# Refining a nanobody against an Alteromonadales DNA ligase

How can a binder grip a surface where acidic side chains, a basic one and small hydrophobic patches lie close together? The site on this target, an Alteromonadales DNA ligase or possibly one domain of it, posed that problem across its strands and loops. The binder was a nanobody of 126 residues.

Target sequence: MKELACPSCQQIMTYQGKFVYQCAACEQGYQAQVHCDQCGDRLELLKACGAVDFFCNQCNEMKSKSSADYRLTPQ

Starting nanobody: QVQLQESGGGLVQAGGSLRLSCAASGGTSEIAAMAWFRQAPGKAREFAAGIRLLAGSTDYEDSVKGRFTISRDNAKNTMYLQMNSLKPEDTAVYYCAAERSISTTGRWHEKYVDYWGKGTQVTVSS

The predicted pose of the binder on its target:
């Protein structure tokens, strides 16, 4: 999964699976939502043969993990 | 249910100042970020200024940088927008917005807004 910095302290968070990240320094968990970098719509998760890809239904194109816009909801 | 109430709008001459307030009530502990959006006559509603509540970091639309300052009083659950050196093109309805999520790239867009205020009119005369 993409490495994400804690929005409060900027330290790299630990990925916990299922789009959950944890900042050990702040003791704060986050749920990530993945959006299209071009139009902002929520991306569709596509799983194939153990791989994970994103698809933007609005733009009708695949989006890479590195290009997608991640948003964090505190848990 | 989070509710947002704006105040401080009005008529001001170019070069003047206004301070907008947005009081948040209800389940405010779920709010991660707050922002001001504005809608000029005949135009789309666009981001003006935003603040992330945990980090305290702020972002501004280019046309307001250096003139507008967003801030928040956590104890009062109130966000402010200090608007200085106002121009006629700042004339718009200003909306308080609250988001339950934070962008990792600093992107602000009305699609991410979870709660909106009713808006307050700011009119800048020449």

Residues are numbered sequentially along each chain, without an antibody numbering scheme. All structures and binding changes here were computed, and none was measured. Each step made replacements in the current lead, the best design so far, and was compared with it.

## 1. T104R+Y112E

In the binder's CDR3 loop, Thr104 hydrogen-bonded to the backbone of target Tyr70 and packed against target Leu4, Tyr70 and Leu72. Binder Tyr112 rested on target His35 and Arg71 and hydrogen-bonded to Asp69. The variant underperformed in silico, with no reliable binding pose. Either new charge may have disrupted this packing.

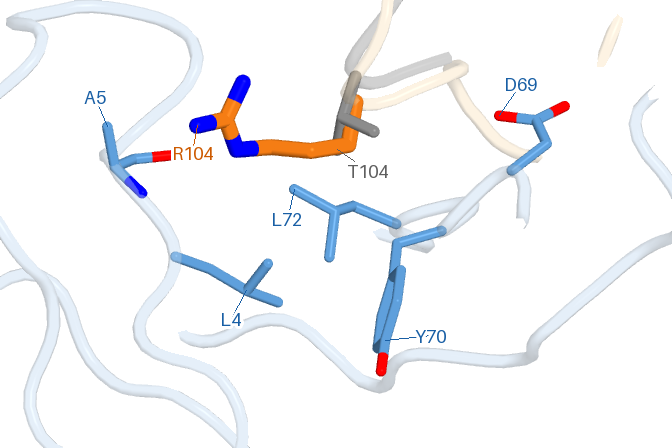
T104R near Leu4, Tyr70 and Leu72, with the old side chain gray, the new one orange and target residues blue. Each close-up shows one of several predicted models, with close polar atoms joined by dashes; the description keeps to bonds found in a majority of the models.

## 2. I102V

Binder Ile102 packed against target Pro7 and shared a backbone hydrogen bond with target Leu72. The replacement was predicted to be tolerated but was not kept. Valine preserved both contacts, suggesting that the extra carbon mattered little.

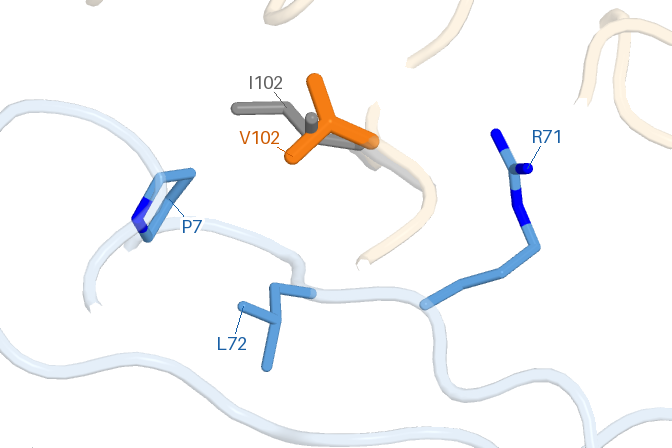
I102V near target Pro7, Arg71 and Leu72.

## 3. R100K

Arg100 in CDR3 only grazed target Leu72, Thr73 and Pro74. Lysine performed about equally in silico, leaving the lead unchanged. It was just as peripheral, as might be expected of another long, positive side chain.

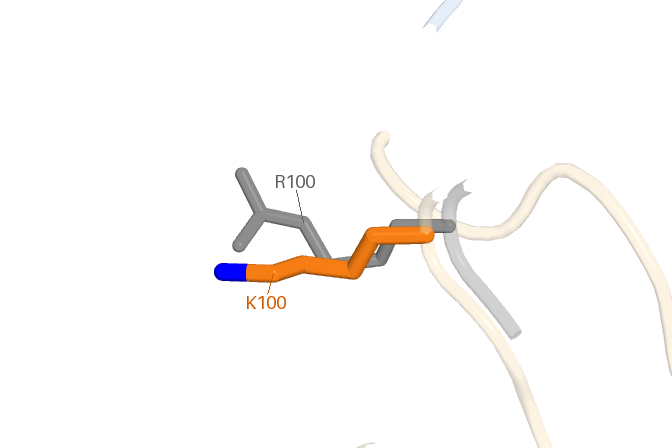
R100K, with no target residue close enough to draw.

## 4. S103L+R107Q

Binder Ser103 lay loosely beside target Asp69, Tyr70 and Arg71, while binder Arg107 hydrogen-bonded to the backbone of target Asp37. The pair was predicted to be severely damaging. No dependable pose emerged; leucine may have crowded the strand, but neither replacement was isolated.

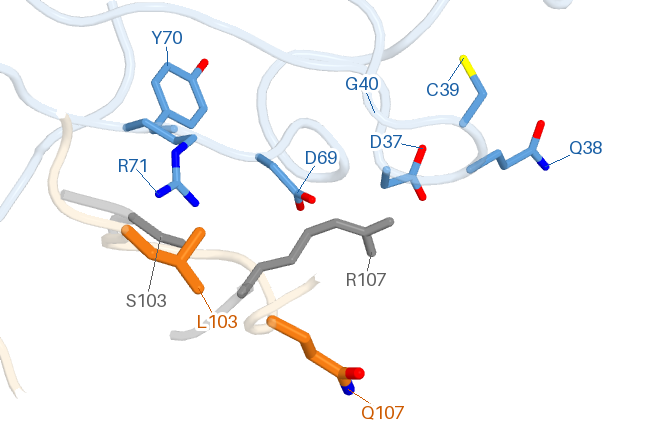
S103L+R107Q near target Asp37, Asp69, Tyr70 and Arg71.

## 5. I102L

Binder Ile102 still met target Pro7 and the Leu72 backbone. Leucine made no clear computed difference and was not adopted. The same contacts survived, so this position seemed to accept several aliphatic shapes.

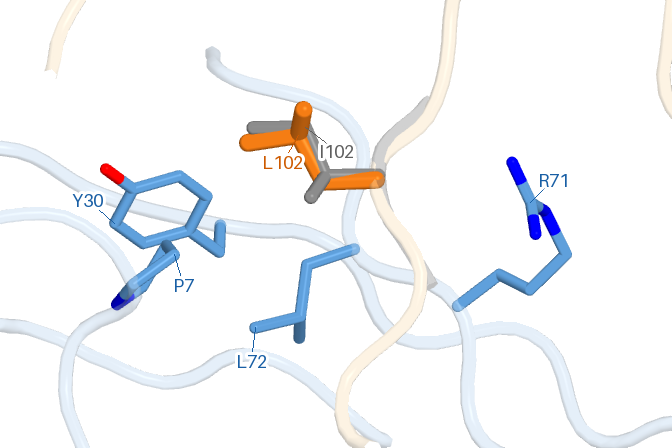
I102L near target Pro7, Tyr30 and Leu72.

## 6. S103A

This replacement removed the hydroxyl of binder Ser103, which only brushed target Asp69, Tyr70 and Arg71. It was predicted to destabilize the complex, and the pose became uncertain. Since alanine adds no bulk, the hydroxyl probably mattered more than its faint contacts implied.

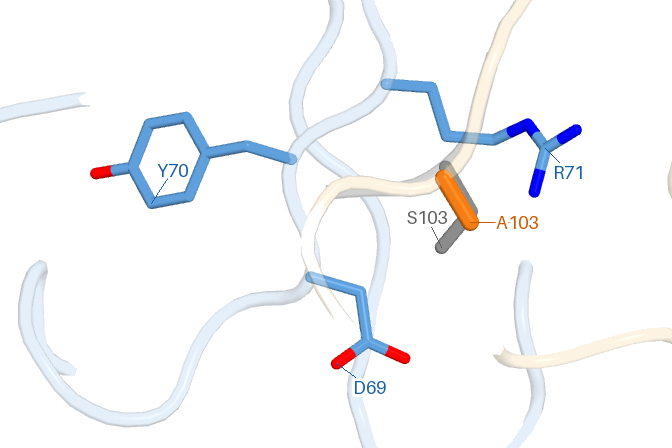
S103A near target Asp69, Tyr70 and Arg71.

## 7. R100V

Binder Arg100 skimmed target Leu72, Thr73 and Pro74. With valine there, the design outperformed the current lead by a wide margin in silico and replaced it.

Val100 itself hardly reached target Leu72. However, binder Ile102 gained packing against target Leu72 and Pro74, while binder Ala32 lost contact with Pro74. The benefit was probably indirect: valine favors an extended backbone and may have helped align CDR3 with the target strand.

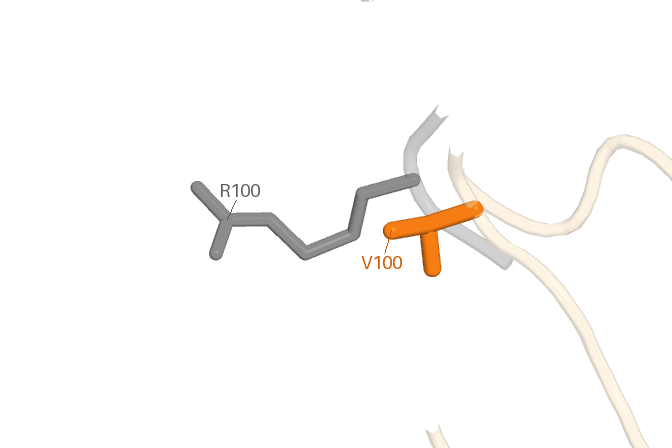
R100V, with no target residue near enough to appear.

## 8. S103V+T105A+Y112S

Binder Ser103 lay near target Tyr70 and Arg71, and binder Thr105 packed against target Asp69. Binder Tyr112 contacted target His35, Asp69 and Arg71. Together the replacements were predicted to be highly damaging, and no credible pose remained. Losing hydroxyls near Asp69, the aromatic ring, or both could have been responsible.

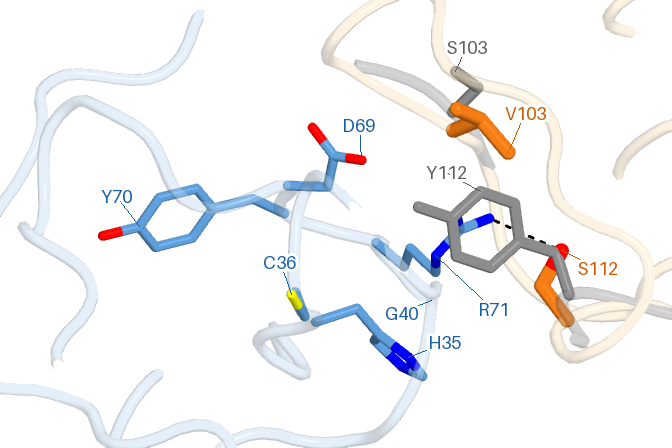
S103V+Y112S near target His35, Asp69, Tyr70 and Arg71.

## 9. H109R

His109 in CDR3 made only glancing contact with target Cys39. Arginine was predicted to stabilize the complex and was carried forward.

Arg109 hydrogen-bonded to the backbone of target Asp37 and Gln38 and packed against Cys39 and Gly40. Its reach and branched hydrogen-bond donor group plausibly suited this loop's carbonyls. Elsewhere, binder Ser103 gained a hydrogen bond to target Asp69, although binder Ile102 lost its recently acquired packing.

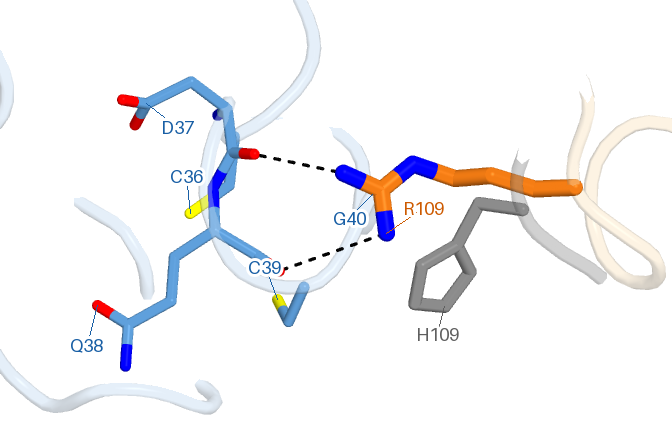
H109R beside the target loop from Cys36 to Gly40.

## 10. A55S+I102V

Ala55 in CDR2 sat at the fringe of target Pro7 and Ser8, and binder Ile102 contacted target Pro7 and Leu72. This pair was predicted to be advantageous and gave the new lead.

Both positions kept their contacts, but binder Leu54 now packed against target Pro7 and Ser8 and made a backbone hydrogen bond to Ser8. The earlier neutrality of I102V hinted that Ser55 had repositioned CDR2, although A55S was never tested alone.

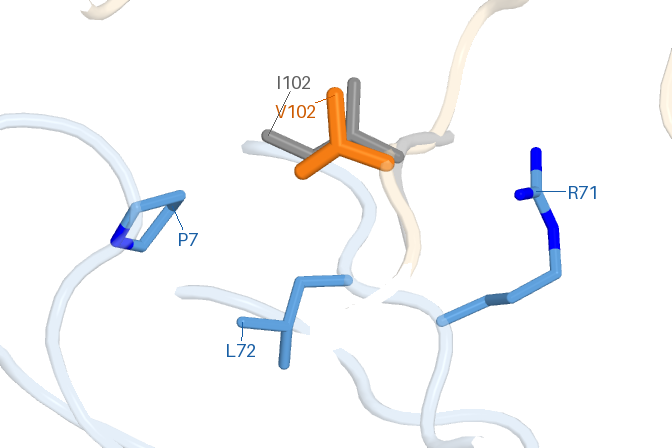
I102V beside target Pro7, Arg71 and Leu72.

## 11. S55G+V100Y+R109K

Binder Ser55 and Val100 touched the target only lightly, whereas binder Arg109 engaged the target loop from Asp37 to Gly40. The variant underperformed badly in silico. Lys109 retained only the bond to the target Asp37 backbone, and binder Leu54 lost its hold on target Pro7 and Ser8. Either loss could have contributed, as could the bulk of binder Tyr100.

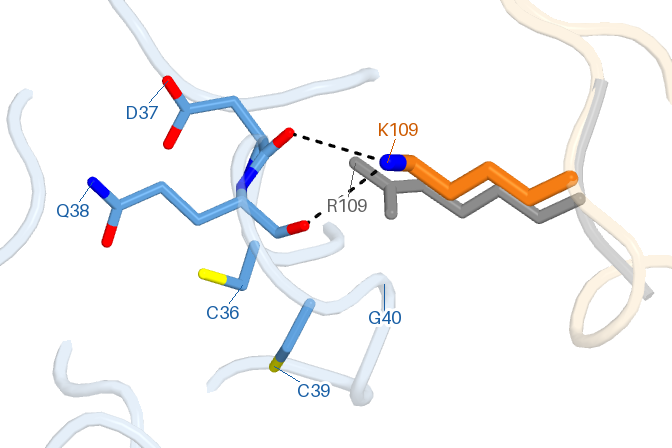
R109K beside target Asp37, Gln38, Cys39 and Gly40.

## 12. S103R+R107E

Binder Ser103 by now hydrogen-bonded to target Asp69 and Arg71, while binder Arg107 contacted target Asp37 and Asp69. Strong destabilization was predicted, with no trustworthy pose. Arginine may have been too large for serine's place, and glutamate may have been repelled by the aspartates.

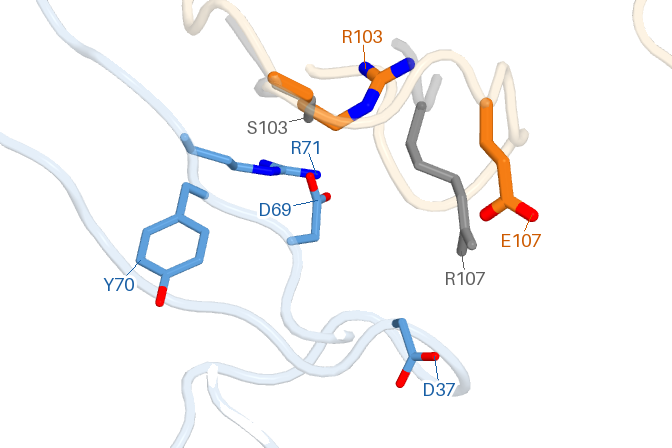
S103R+R107E near target Asp37, Asp69 and Arg71.

## 13. L54S+R109T+Y112W

Binder Leu54 packed against target Pro7, Ser8 and Tyr30, and binder Arg109 held the loop around target Gln38. Binder Tyr112 contacted target His35, Gly40, Asp69 and Arg71. The combination was predicted to be very damaging.

On the binder, Ser54 touched only target Ser8, and Thr109 lost steady contact. Trp112 packed broadly and hydrogen-bonded to target His35 and Gly40, but no longer to Asp69. The shortened side chains were plausible culprits, and tryptophan's own effect remained unresolved.

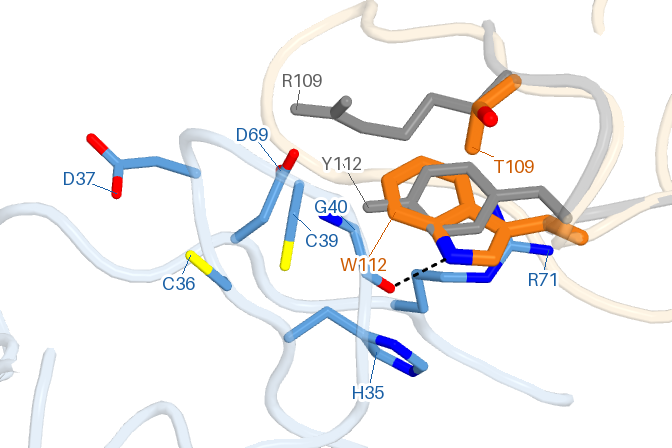
R109T+Y112W near target His35, Asp37, Gly40, Asp69 and Arg71.

## 14. S103E

Binder Ser103 bridged target Asp69 and Arg71 through hydrogen bonds. Glutamate fell far short of the current lead in silico. It lost that bridge and formed no salt bridge with Arg71, perhaps because it was too long and was repelled by Asp69. Together with the alanine result, this suggested a need for a small, neutral hydrogen-bonding group.

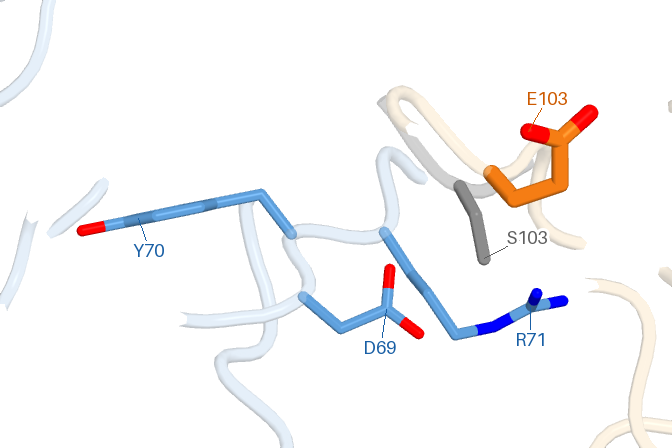
S103E near target Asp69, Tyr70 and Arg71.

## 15. E99G+S101A

In CDR3, Glu99 formed a salt bridge with target Arg71. Binder Ser101 hydrogen-bonded to Arg71 through its backbone and also bonded to target Thr73. The pair was predicted to be tolerated, without displacing the lead.

The salt bridge and Thr73 bond disappeared, but Ala101 kept the backbone bond and packing. Binder Thr104 and Thr105 gained backbone hydrogen bonds to target Asp69, possibly compensating.

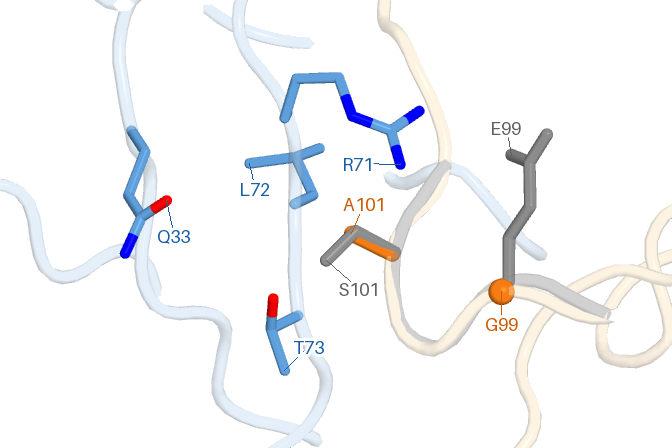
E99G+S101A near target Gln33, Arg71 and Thr73.

## 16. R107Q

Binder Arg107 hydrogen-bonded to the target Asp37 backbone and leaned on target Asp69. Glutamine left the computed outcome essentially unchanged, so the lead stayed. Gln107 made only faint contacts, while binder Thr104 and Thr105 again gained backbone bonds to Asp69. Positive charge seemed dispensable here, pointing to S103L as the likelier problem in step 4.

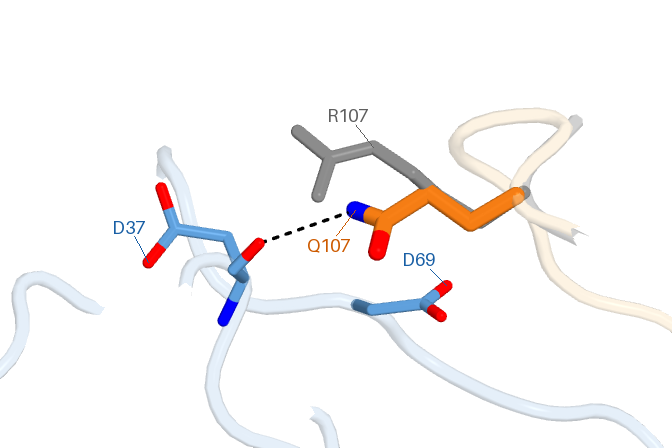
R107Q near target Asp37 and Asp69.

## 17. L54G+T104V+R109Y

Binder Leu54 covered target Pro7, Ser8 and Tyr30, binder Thr104 bonded to the target Tyr70 backbone, and binder Arg109 gripped the loop around target Gln38. These replacements were predicted to destabilize the complex greatly.

Gly54 barely reached the target. Val104 kept its packing and backbone pairing but lacked the hydroxyl bond, and Tyr109 lost target Gln38 and Cys39. Any of these losses might have been costly.

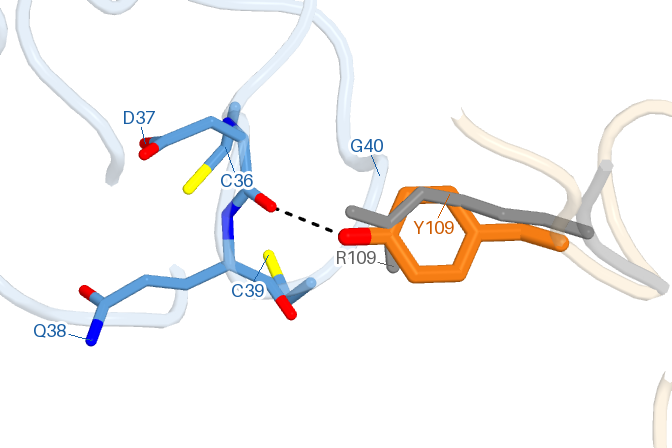
R109Y beside target Asp37, Gln38, Cys39 and Gly40.

## 18. E99G+S101A+R107Q

This step combined steps 15 and 16, replacing binder residues that contacted target Arg71, Thr73, Asp37 and Asp69. The design outperformed the current lead in silico and was adopted.

Gly99 made no steady contact, Ala101 kept its backbone bond to target Arg71, and Gln107 now packed against target Asp37 and bonded to its backbone. The backbone bonds from binder Thr104 and Thr105 to target Asp69 returned. Because those also appeared in the neutral steps, the contacts did not fully explain the gain.

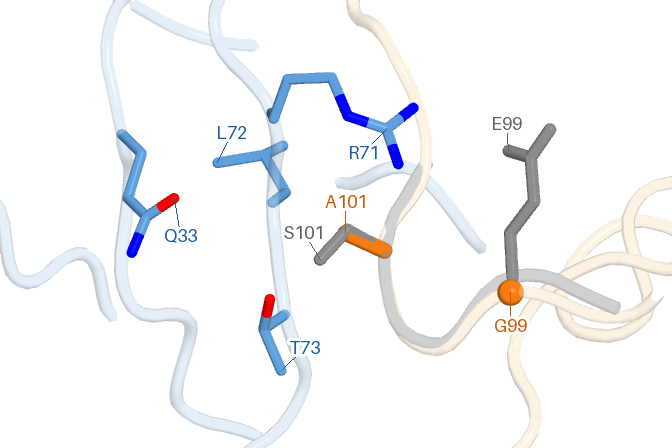
E99G+S101A beside target Arg71, Leu72 and Thr73.

## The resulting design

The best design came from step 18 and carried A55S+E99G+R100V+S101A+I102V+R107Q+H109R. It far outperformed the starting nanobody in silico, with a confidently predicted interface.

Final nanobody: QVQLQESGGGLVQAGGSLRLSCAASGGTSEIAAMAWFRQAPGKAREFAAGIRLLSGSTDYEDSVKGRFTISRDNAKNTMYLQMNSLKPEDTAVYYCAAGVAVSTTGQWREKYVDYWGKGTQVTVSS

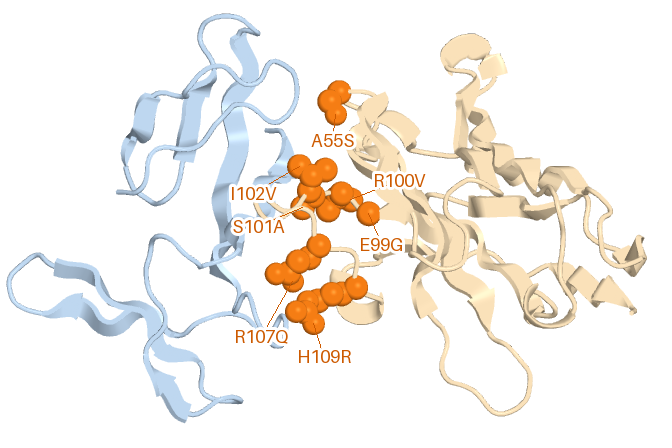
The final complex, with the target pale blue, the binder pale orange and side chains that differ from the start as orange spheres.

## What this target wants from a binder

The predictions favored a CDR3 that followed the target strand from Asp69 to Thr73, held by backbone hydrogen bonds from binder positions 101, 102, 104 and 105. On the binder, they favored valine at 100, an aliphatic residue at 102 and, most clearly, serine at 103 between target Asp69 and Arg71. Binder Thr104, Thr105 and Tyr112 added hydroxyls and packing, though none was tested alone.

On either side, the modelled interface relied on binder Arg109 against the target's Asp37 to Gly40 backbone and binder Leu54 against target Pro7, Ser8 and Tyr30. Binder Lys111, never varied, paired with target Asp41.

The predictions argued against removing the hydroxyl or adding bulk or charge at binder position 103. With less certainty, they disfavored shrinking binder Leu54, replacing Arg109 or placing acids at 107 or 112. Charge pairing was not always needed, since the best predicted design had given up both Glu99 and Arg107.